Biochemist: The target is a sodium:proton antiporter from Alphaproteobacteria, possibly just one domain of it.

Target sequence: MTRLFAWTRLLLIFLRELALATWDTIKAVLGATHKLSPAILAVPLDLRSDAAITLFANMVTLTPGTTSLEVSEDKRTLYVHCLDAPDPEAAIRGMKSSLERAVMEALP

Starting antibody Fv, numbered sequentially along each chain: VH: EVQLVESGGGLVQPGGSLRLSCAASGFTDKYSRDHWVRQAPGKGLEWVASIIPYSGTIYYADSVKGRFTISADTSKNTAYLQMNSLRAEDTAVYYCARSEYIPEYYDEYIDYWGQGTLVTVSS VL: DIQMTQSPSSLSASVGDRVTITCRASQSVYSFLAWYQQKPGKAPKLLIYSASTLQSGVPSRFSGSRSGTDFTLTISSLQPEDFATYYCQQYFDSTRTFGQGTKVEIK

Predicted starting complex, target first:
């Protein structure tokens, strides 16, 4: 029951992030002169299991504007390509406070 | 306000075992992290171990892996450090510490410290 | 492991002096760095988090900055209560590594 609620919350958070990223992409396309700040971010992982890390990486990749590139050999870092990350620290904090924490609740 | 009180320090012979406790008041967050940080006499701070009590996720420094075990009892708001196979270089003041979580914001820095408990490993 | 190299290991300064302590990370930790103050016989006290954000109750003479993997703690006008050992700590990854410390002494 608690687990089912956690998975439902994860789904809702993912759909919210998807919608926000899509809207940001639409605004960037319509904004004409906006310069993008592409970056590869080193996202530190609190997740430990392969299943949880895989789920998180896949959800990041399914989100427009971010693509999971590689999990480090020690499984402590996920490298993510971001189309537009003018504030890298804020992007890392966002991925960890939203998707990673929701995955941790759903798949400990 | 969060207060942390360590106990269980003392004198132990090399090869011996000791269990430290860190009782917390004011626990507020399922994502808070408990840490153990030690300081040998006259030396700097050394991180030892961390636990996220909600998920059971645990991290150790290489210097203590296989010998020390961190655990937590959320019903008692207490973290533990079981120290086995103790060596002279484990002699230190052991601090418990906590990183509190503020909702909607990722915050992993240590913002609360206990006063420390001395562990002396000597024959 | 991410190594944090602090310099200097100790310094002597007079009240009113500007004091600068440097911490270098062995790899990028972005701005996930904290500064702690420890007085003899006491637990460490948080001064700065996120490389440059002052903790509540910390005097404004303390400041932090980042340039790449180099981090700086500055005390603009040293006060008698600032004699202590200062530590940087990265909290980017799970290993939470501290610098070796900088002892600030009165001249």
């Amino acid at each position: 029951m608690t687990r089912l609620f956690a998975w439902t919350r994860l789904l809702l958070i993912f759909l919210r992030e998807l919608a926000l990223a899509t809207w940001d992409t639409i605004k960037a396309v319509l904004g004409a002169t906006h310069k993008l700040s592409p970056a590869i971010l080193a996202v530190p992982l609190d997740l430990r299991s392969d299943a949880a890390i895989t789920l998180f990486a896949n959800m990041v990749t399914l989100t427009p504007g971010t693509t999971s590139l590689e999990v480090s050999e020690d499984k402590r870092t996920l490298y993510v390509h971001c189309l537009d990350a003018p504030d890298p620290e804020a992007a890392i904090r966002g991925m960890k406070s939203s998707l990673e924490r929701a995955v941790m609740e759903a798949l400990p | 306000e969060v207060q942390l009180v360590e106990s269980g320090g003392g004198l132990v012979q090399p090869g011996g075992s000791l269990r430290l406790s860190c009782a917390a008041s004011g626990f507020t967050d399922k994502y808070s992290r408990d840490h153990w940080v030690r300081q040998a006499p006259g030396k700097g701070l050394e991180w030892v171990a961390s636990i996220i009590p909600y998920s059971g996720t645990i991290y150790y420094a290489d210097s203590v892996k296989g010998r020390f075990t961190i655990s937590a009892d959320t019903s008692k708001n207490t973290a533990y450090l079981q120290m086995n196979s103790l060596r002279a270089e484990d002699t230190a003041v052991y601090y418990c510490a906590r990183s509190e979580y503020i909702p909607e914001y990722y915050d992993e820095y240590i913002d609360y410290w206990g006063q420390g408990t001395l562990v002396t490993v000597s024959s | 492991d991410i190594q944090m190299t602090q310099s200097p290991s100790s310094l002597s300064a007079s009240v009113g002096d500007r004091v600068t302590i440097t911490c270098r990370a062995s790899q990028s930790v972005y701005s996930f760095l904290a500064w702690y103050q420890q007085k003899p016989g006491k637990a460490p006290k948080l001064l700065i988090y996120s490389a440059s954000t002052l903790q509540s109750g910390v005097p404004s003479r303390f400041s932090g900055s980042r340039s790449g993997t180099d981090f700086t703690l500055t005390i603009s006008s040293l006060q008698p209560e600032d004699f202590a050992t200062y530590y940087c700590q990265q909290y980017f990854d799970s290993t939470r590594t501290f610098g070796q410390g900088t002892k600030v002494e009165i001249k």

Structural biologist: Every structure and every effect on binding here comes from computation rather than experiment.

Biochemist: What does the first step, heavy-chain Y54K, do?

Structural biologist: It is predicted to be harmless, with no real gain. This CDR-H2 tyrosine lies against target E105, and lysine does the same without forming a salt bridge. The starting design remains the current lead.

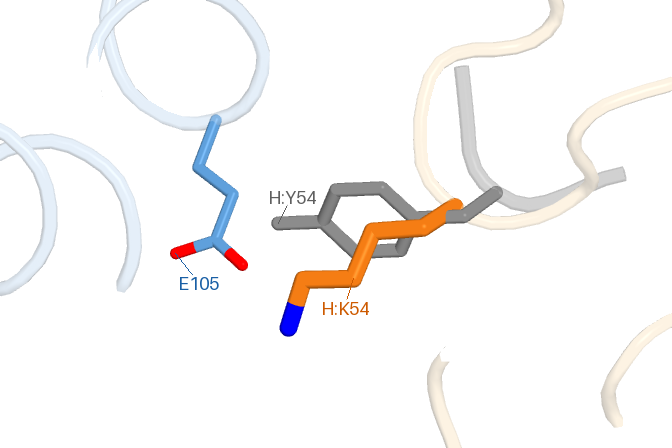
Heavy-chain Y54K beside target E105, with the old side chain gray, the new one orange and target residues blue. The close-ups each come from a single predicted structure, whose polar contacts are dashed; a bond that most other predictions lack is treated as absent in the text.

Biochemist: How about heavy-chain E104H with light-chain F32Y?

Structural biologist: That variant is a much poorer predicted binder, with no reliable placement on the target. Heavy-chain E104 only grazes target S97, while light-chain F32 rests on target I92 and R93. An added hydroxyl might sit badly there, but either substitution could be responsible.

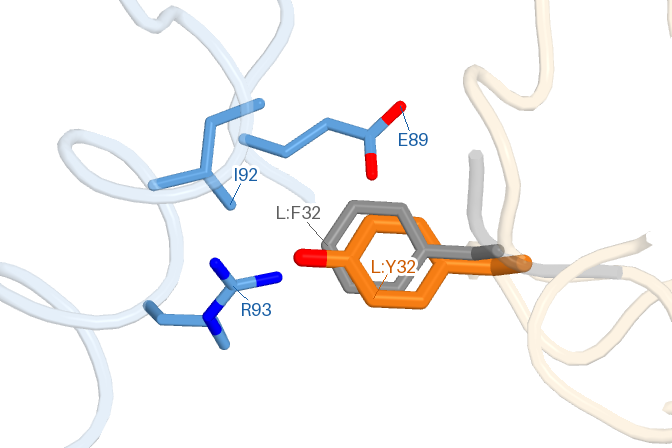
Light-chain F32Y with target E89, I92 and R93.

Biochemist: And light-chain F32L together with light-chain Y91I?

Structural biologist: They are predicted to weaken binding greatly, again leaving the pose uncertain. Leucine removes the flat ring against target I92 and R93. Light-chain Y91 has no consistent target contact, though it might support the neighboring loops.

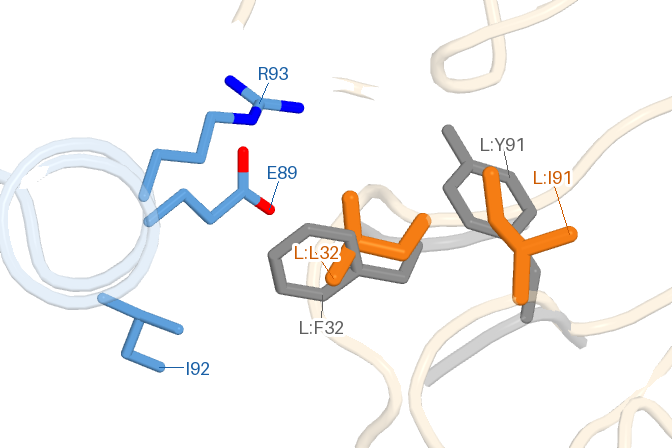
Light-chain F32L and Y91I with target E89, I92 and R93.

Biochemist: What happens with heavy-chain E104D?

Structural biologist: The antibody is predicted to bind more tightly, and this becomes the current lead. The aspartate only brushes target S97 and R101, but the backbones of heavy-chain I102 and Y105 gain hydrogen bonds to that arginine. Heavy-chain Y101 loses its own bond to it, and heavy-chain Y31 leaves target E105. I infer that the shorter side chain lets CDR-H3 settle more favorably.

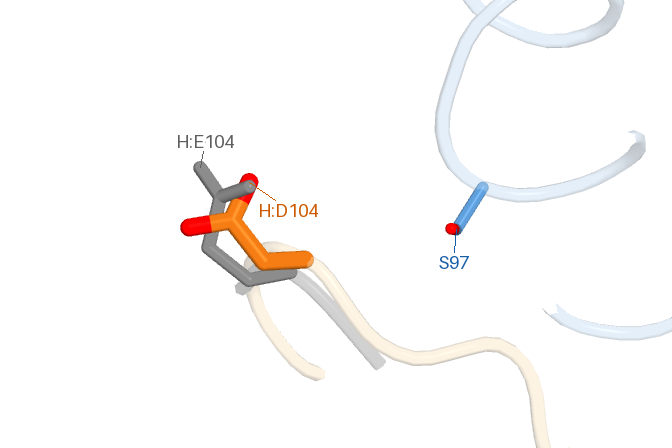
Heavy-chain E104D near target S97.

Biochemist: Building on that, what about heavy-chain S55K?

Structural biologist: It is predicted to be very harmful, and no convincing pose emerges. The small CDR-H2 serine sits against target M104, where a long, charged side chain may not fit.

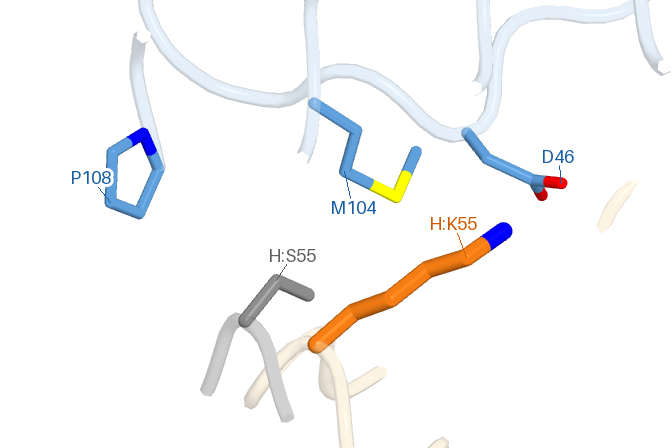
Heavy-chain S55K with target D46, M104 and P108.

Biochemist: What does heavy-chain Y106N do?

Structural biologist: It is predicted to destabilize the complex severely. This CDR-H3 tyrosine lies along target R93, K96 and S97, hydrogen-bonding to target D46 and, through its backbone, to R93. Asparagine keeps only the S97 contact and adds a bond to target R101, while the loop's two backbone bonds to that arginine vanish. It seems too small to span the site.

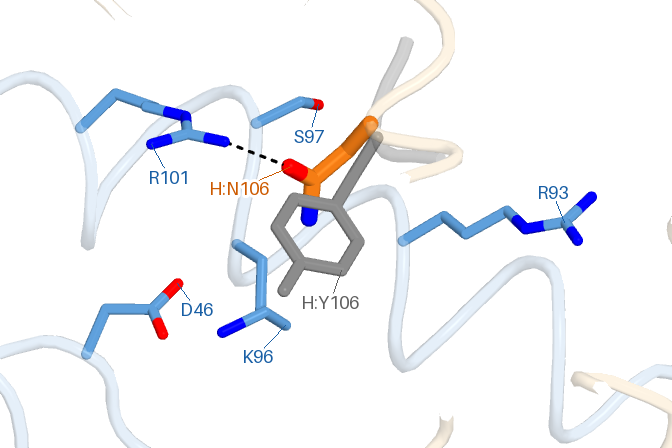
Heavy-chain Y106N with target D46, R93, K96, S97 and R101.

Biochemist: Suppose heavy-chain Y106N comes with heavy-chain S55T?

Structural biologist: That too is predicted to bind far more weakly. Threonine keeps serine's contact with target M104. The asparagine touches target K96 and bonds to R101, but the tyrosine's wider network is gone. Y106N alone costs heavily, so we learn little about the threonine.

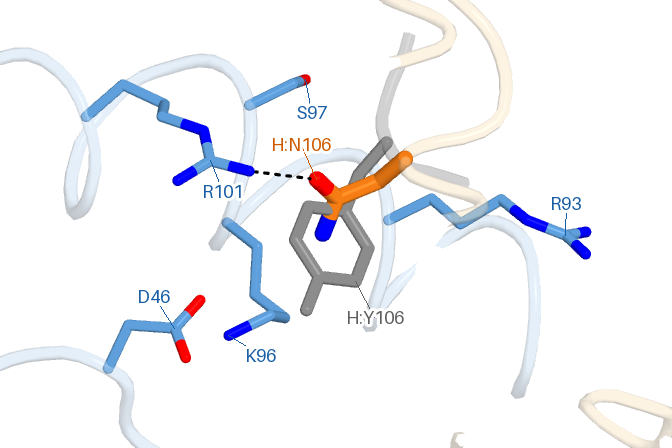
Heavy-chain Y106N, from the double substitution, with target D46, R93, K96, S97 and R101.

Biochemist: How does heavy-chain Y59E fare?

Structural biologist: It is predicted to weaken binding sharply. The CDR-H2 tyrosine rests on target D46 and R48 and bonds to the D46 backbone. Glutamate trades that for salt bridges with target R48 and R76. Meanwhile, heavy-chain E108 ends up near the like-charged target D46, and CDR-H3 loses its backbone bonds to target R101. Charge pairing apparently cannot replace the ring.

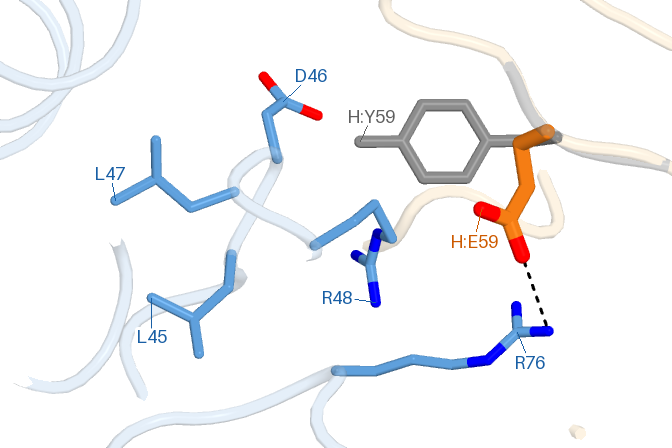
Heavy-chain Y59E with target L45, D46, L47, R48 and R76.

Biochemist: What about heavy-chain Y54K again, now with light-chain D93S?

Structural biologist: Together they are predicted to stabilize the complex, and both join E104D in the current lead. This time the lysine forms a salt bridge with target E105, while heavy-chain K30 loses its own. Light-chain position 93 hardly touches the target as either residue, but nearby light-chain T95 now meets and hydrogen-bonds to target R76. This step cannot divide the credit.

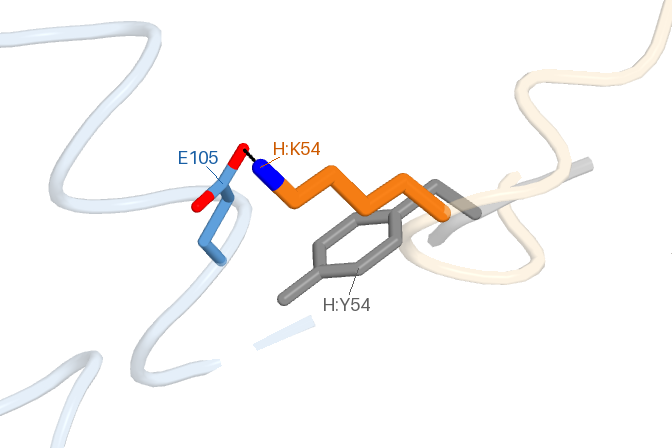
Heavy-chain Y54K, from the double substitution, beside target E105.

Biochemist: Next is heavy-chain D107Y with light-chain S31T.

Structural biologist: The result is a far poorer predicted binder. Heavy-chain D107 has a salt bridge with target R93, whereas tyrosine finds no lasting contact, and heavy-chain Y105 also lets go of that arginine. Light-chain S31 makes two hydrogen bonds to target E89, which threonine merely leans on. Either loss could matter.

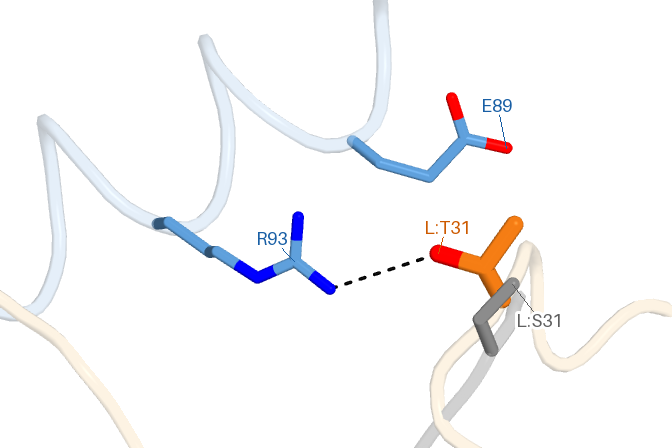
Light-chain S31T with target E89 and R93.

Biochemist: And heavy-chain Y105S?

Structural biologist: This one is predicted to be highly harmful. The tyrosine lies against target R93 and hydrogen-bonds to it, while its backbone bonds to target R101. Serine holds neither, the antibody shifts, and heavy-chain T57 and I58 lose target R48. The ring probably helps fix the whole orientation.

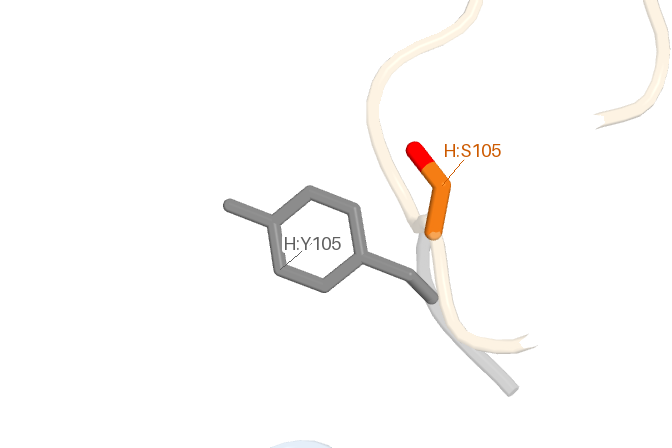
Heavy-chain Y105S, with the old binder laid onto the new pose and no target residue close enough to draw.

Biochemist: What comes of heavy-chain Y59F plus light-chain S31L?

Structural biologist: Predicted binding is about the same, so the current lead stays. Phenylalanine still rests on target D46 and R48, without the hydrogen bond. Leucine replaces serine's bonds to target E89 with simple contact. New contacts, heavy-chain I52 on target D46 and light-chain Y30 on target P88, may compensate. At heavy-chain 59, the ring appears to matter more than the hydroxyl.

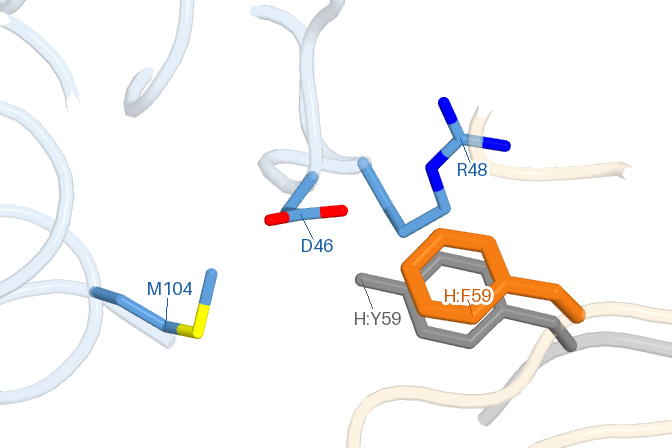
Heavy-chain Y59F with target D46, R48 and M104.

Biochemist: What about heavy-chain D104P?

Structural biologist: It is predicted to destabilize the complex greatly, leaving no trustworthy pose. The aspartate's faint contacts with target S97 and R101 don't explain that. Proline restricts the backbone and removes its amide hydrogen, which may distort CDR-H3.

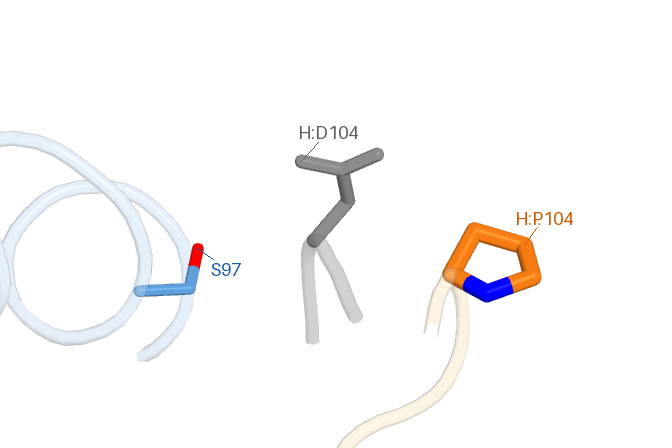
Heavy-chain D104P near target S97, with the variant laid onto the earlier design's pose.

Biochemist: And heavy-chain D104E with light-chain T95P?

Structural biologist: That antibody is predicted to bind much more weakly, and its placement is uncertain. Glutamate undoes the earlier favorable shortening, and proline lacks the hydroxyl of light-chain T95, which bonds to target R76. Earlier designs have a clear pose with this glutamate, so I suspect the proline contributes.

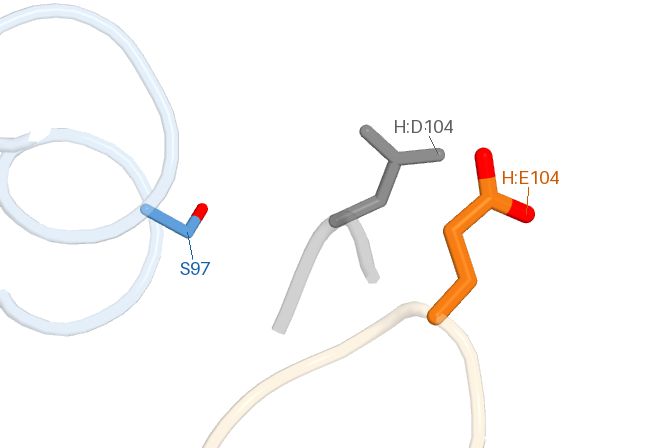
Heavy-chain D104E near target S97, with the variant laid onto the earlier design's pose.

Biochemist: Suppose heavy-chain D104E is paired with heavy-chain Y59H?

Structural biologist: They are predicted to weaken binding. Histidine keeps the contact and backbone bond with target D46 but loses target R48. With glutamate back, the CDR-H3 backbone bonds to target R101 disappear. That fits a preference for aspartate, although both substitutions may play a part.

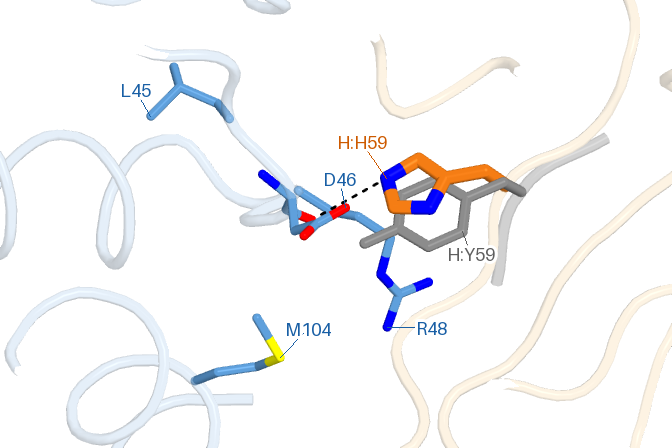
Heavy-chain Y59H with target L45, D46, R48 and M104.

Biochemist: What does heavy-chain K54Y do by itself?

Structural biologist: It makes a poorer predicted binder. Tyrosine still touches target E105 but cannot form the salt bridge, and light-chain T95 loses its bond to target R76. So the lysine helps in this background, though it makes no difference in the starting design.

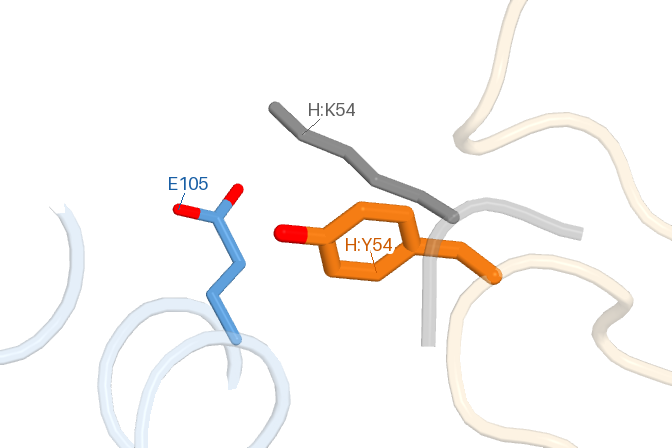
Heavy-chain K54Y beside target E105.

Biochemist: How about light-chain F92I with light-chain S94K?

Structural biologist: The pair is predicted to be very harmful, and no dependable pose results. Light-chain F92 covers A42 and P44 on a target strand, while light-chain S94 just skims target L45 and D46. Losing the ring or crowding in a lysine could each explain it.

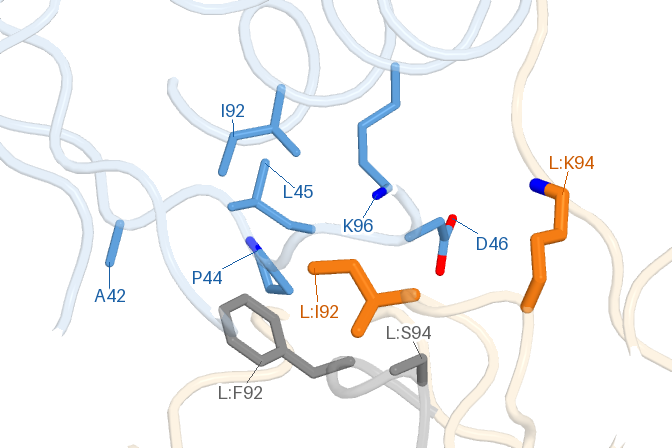
Light-chain F92I and S94K with target A42, P44, L45, D46, I92 and K96.

Biochemist: And heavy-chain K54T with heavy-chain Y101V?

Structural biologist: They are predicted to weaken binding drastically, with no clear placement on the target. Threonine cannot make lysine's salt bridge with target E105, and valine lacks the ring that lies against target R101. Their effects can't be separated.

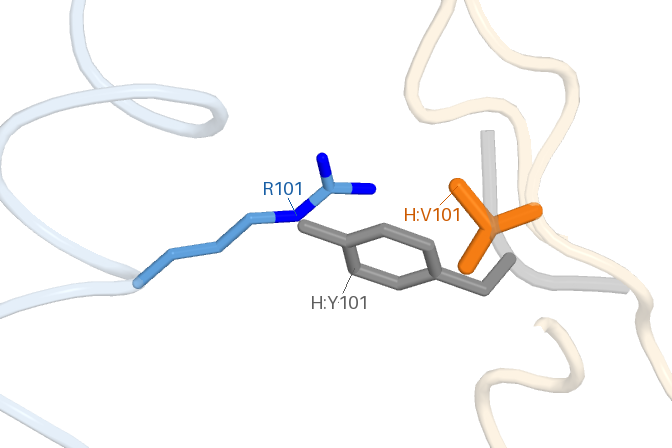
Heavy-chain Y101V near target R101, with the variant laid onto the earlier design's pose.

Biochemist: Which design comes out best overall?

Structural biologist: The one carrying heavy-chain Y54K, heavy-chain E104D and light-chain D93S. It is predicted to bind far more tightly than the starting design, with a confidently modelled interface.

Its sequence: VH: EVQLVESGGGLVQPGGSLRLSCAASGFTDKYSRDHWVRQAPGKGLEWVASIIPKSGTIYYADSVKGRFTISADTSKNTAYLQMNSLRAEDTAVYYCARSEYIPDYYDEYIDYWGQGTLVTVSS VL: DIQMTQSPSSLSASVGDRVTITCRASQSVYSFLAWYQQKPGKAPKLLIYSASTLQSGVPSRFSGSRSGTDFTLTISSLQPEDFATYYCQQYFSSTRTFGQGTKVEIK

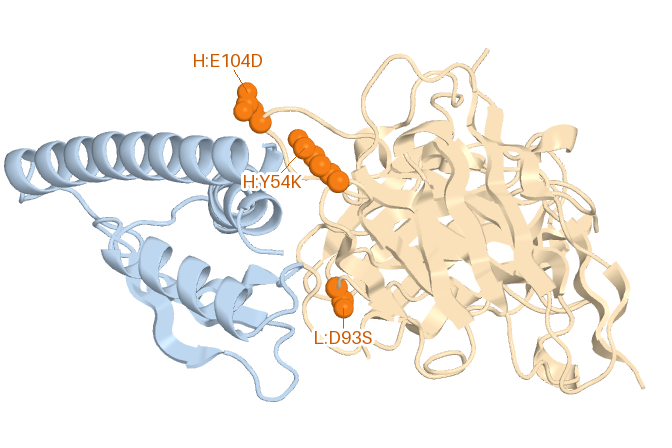
The whole final complex, with the target pale blue, the binder pale orange and side chains that differ from the start as orange spheres.

Biochemist: So what does this target want from a binder?

Structural biologist: The predictions favor aromatic side chains surrounded by charge pairs. Heavy-chain Y105 and Y106 hold the target's helical face around R93, K96 and S97, and a six-membered ring at heavy-chain 59 covers target D46 and R48. Light-chain F32, light-chain F92 and heavy-chain Y101 also look worth keeping, though each is changed only in paired substitutions.

Around them, the models favor lysine at heavy-chain 54 for target E105, alongside serine at light-chain 93. They retain acids at heavy-chain 107 and 108 for target R93 and R101, and light-chain T95 bonding to target R76. Heavy-chain 104 does best as aspartate, apparently by positioning the CDR-H3 backbone against target R101.

They argue against proline at heavy-chain 104, lysine at heavy-chain 55 beside target M104, and trading the central tyrosines for small or charged residues, even when the replacement makes new hydrogen bonds or salt bridges.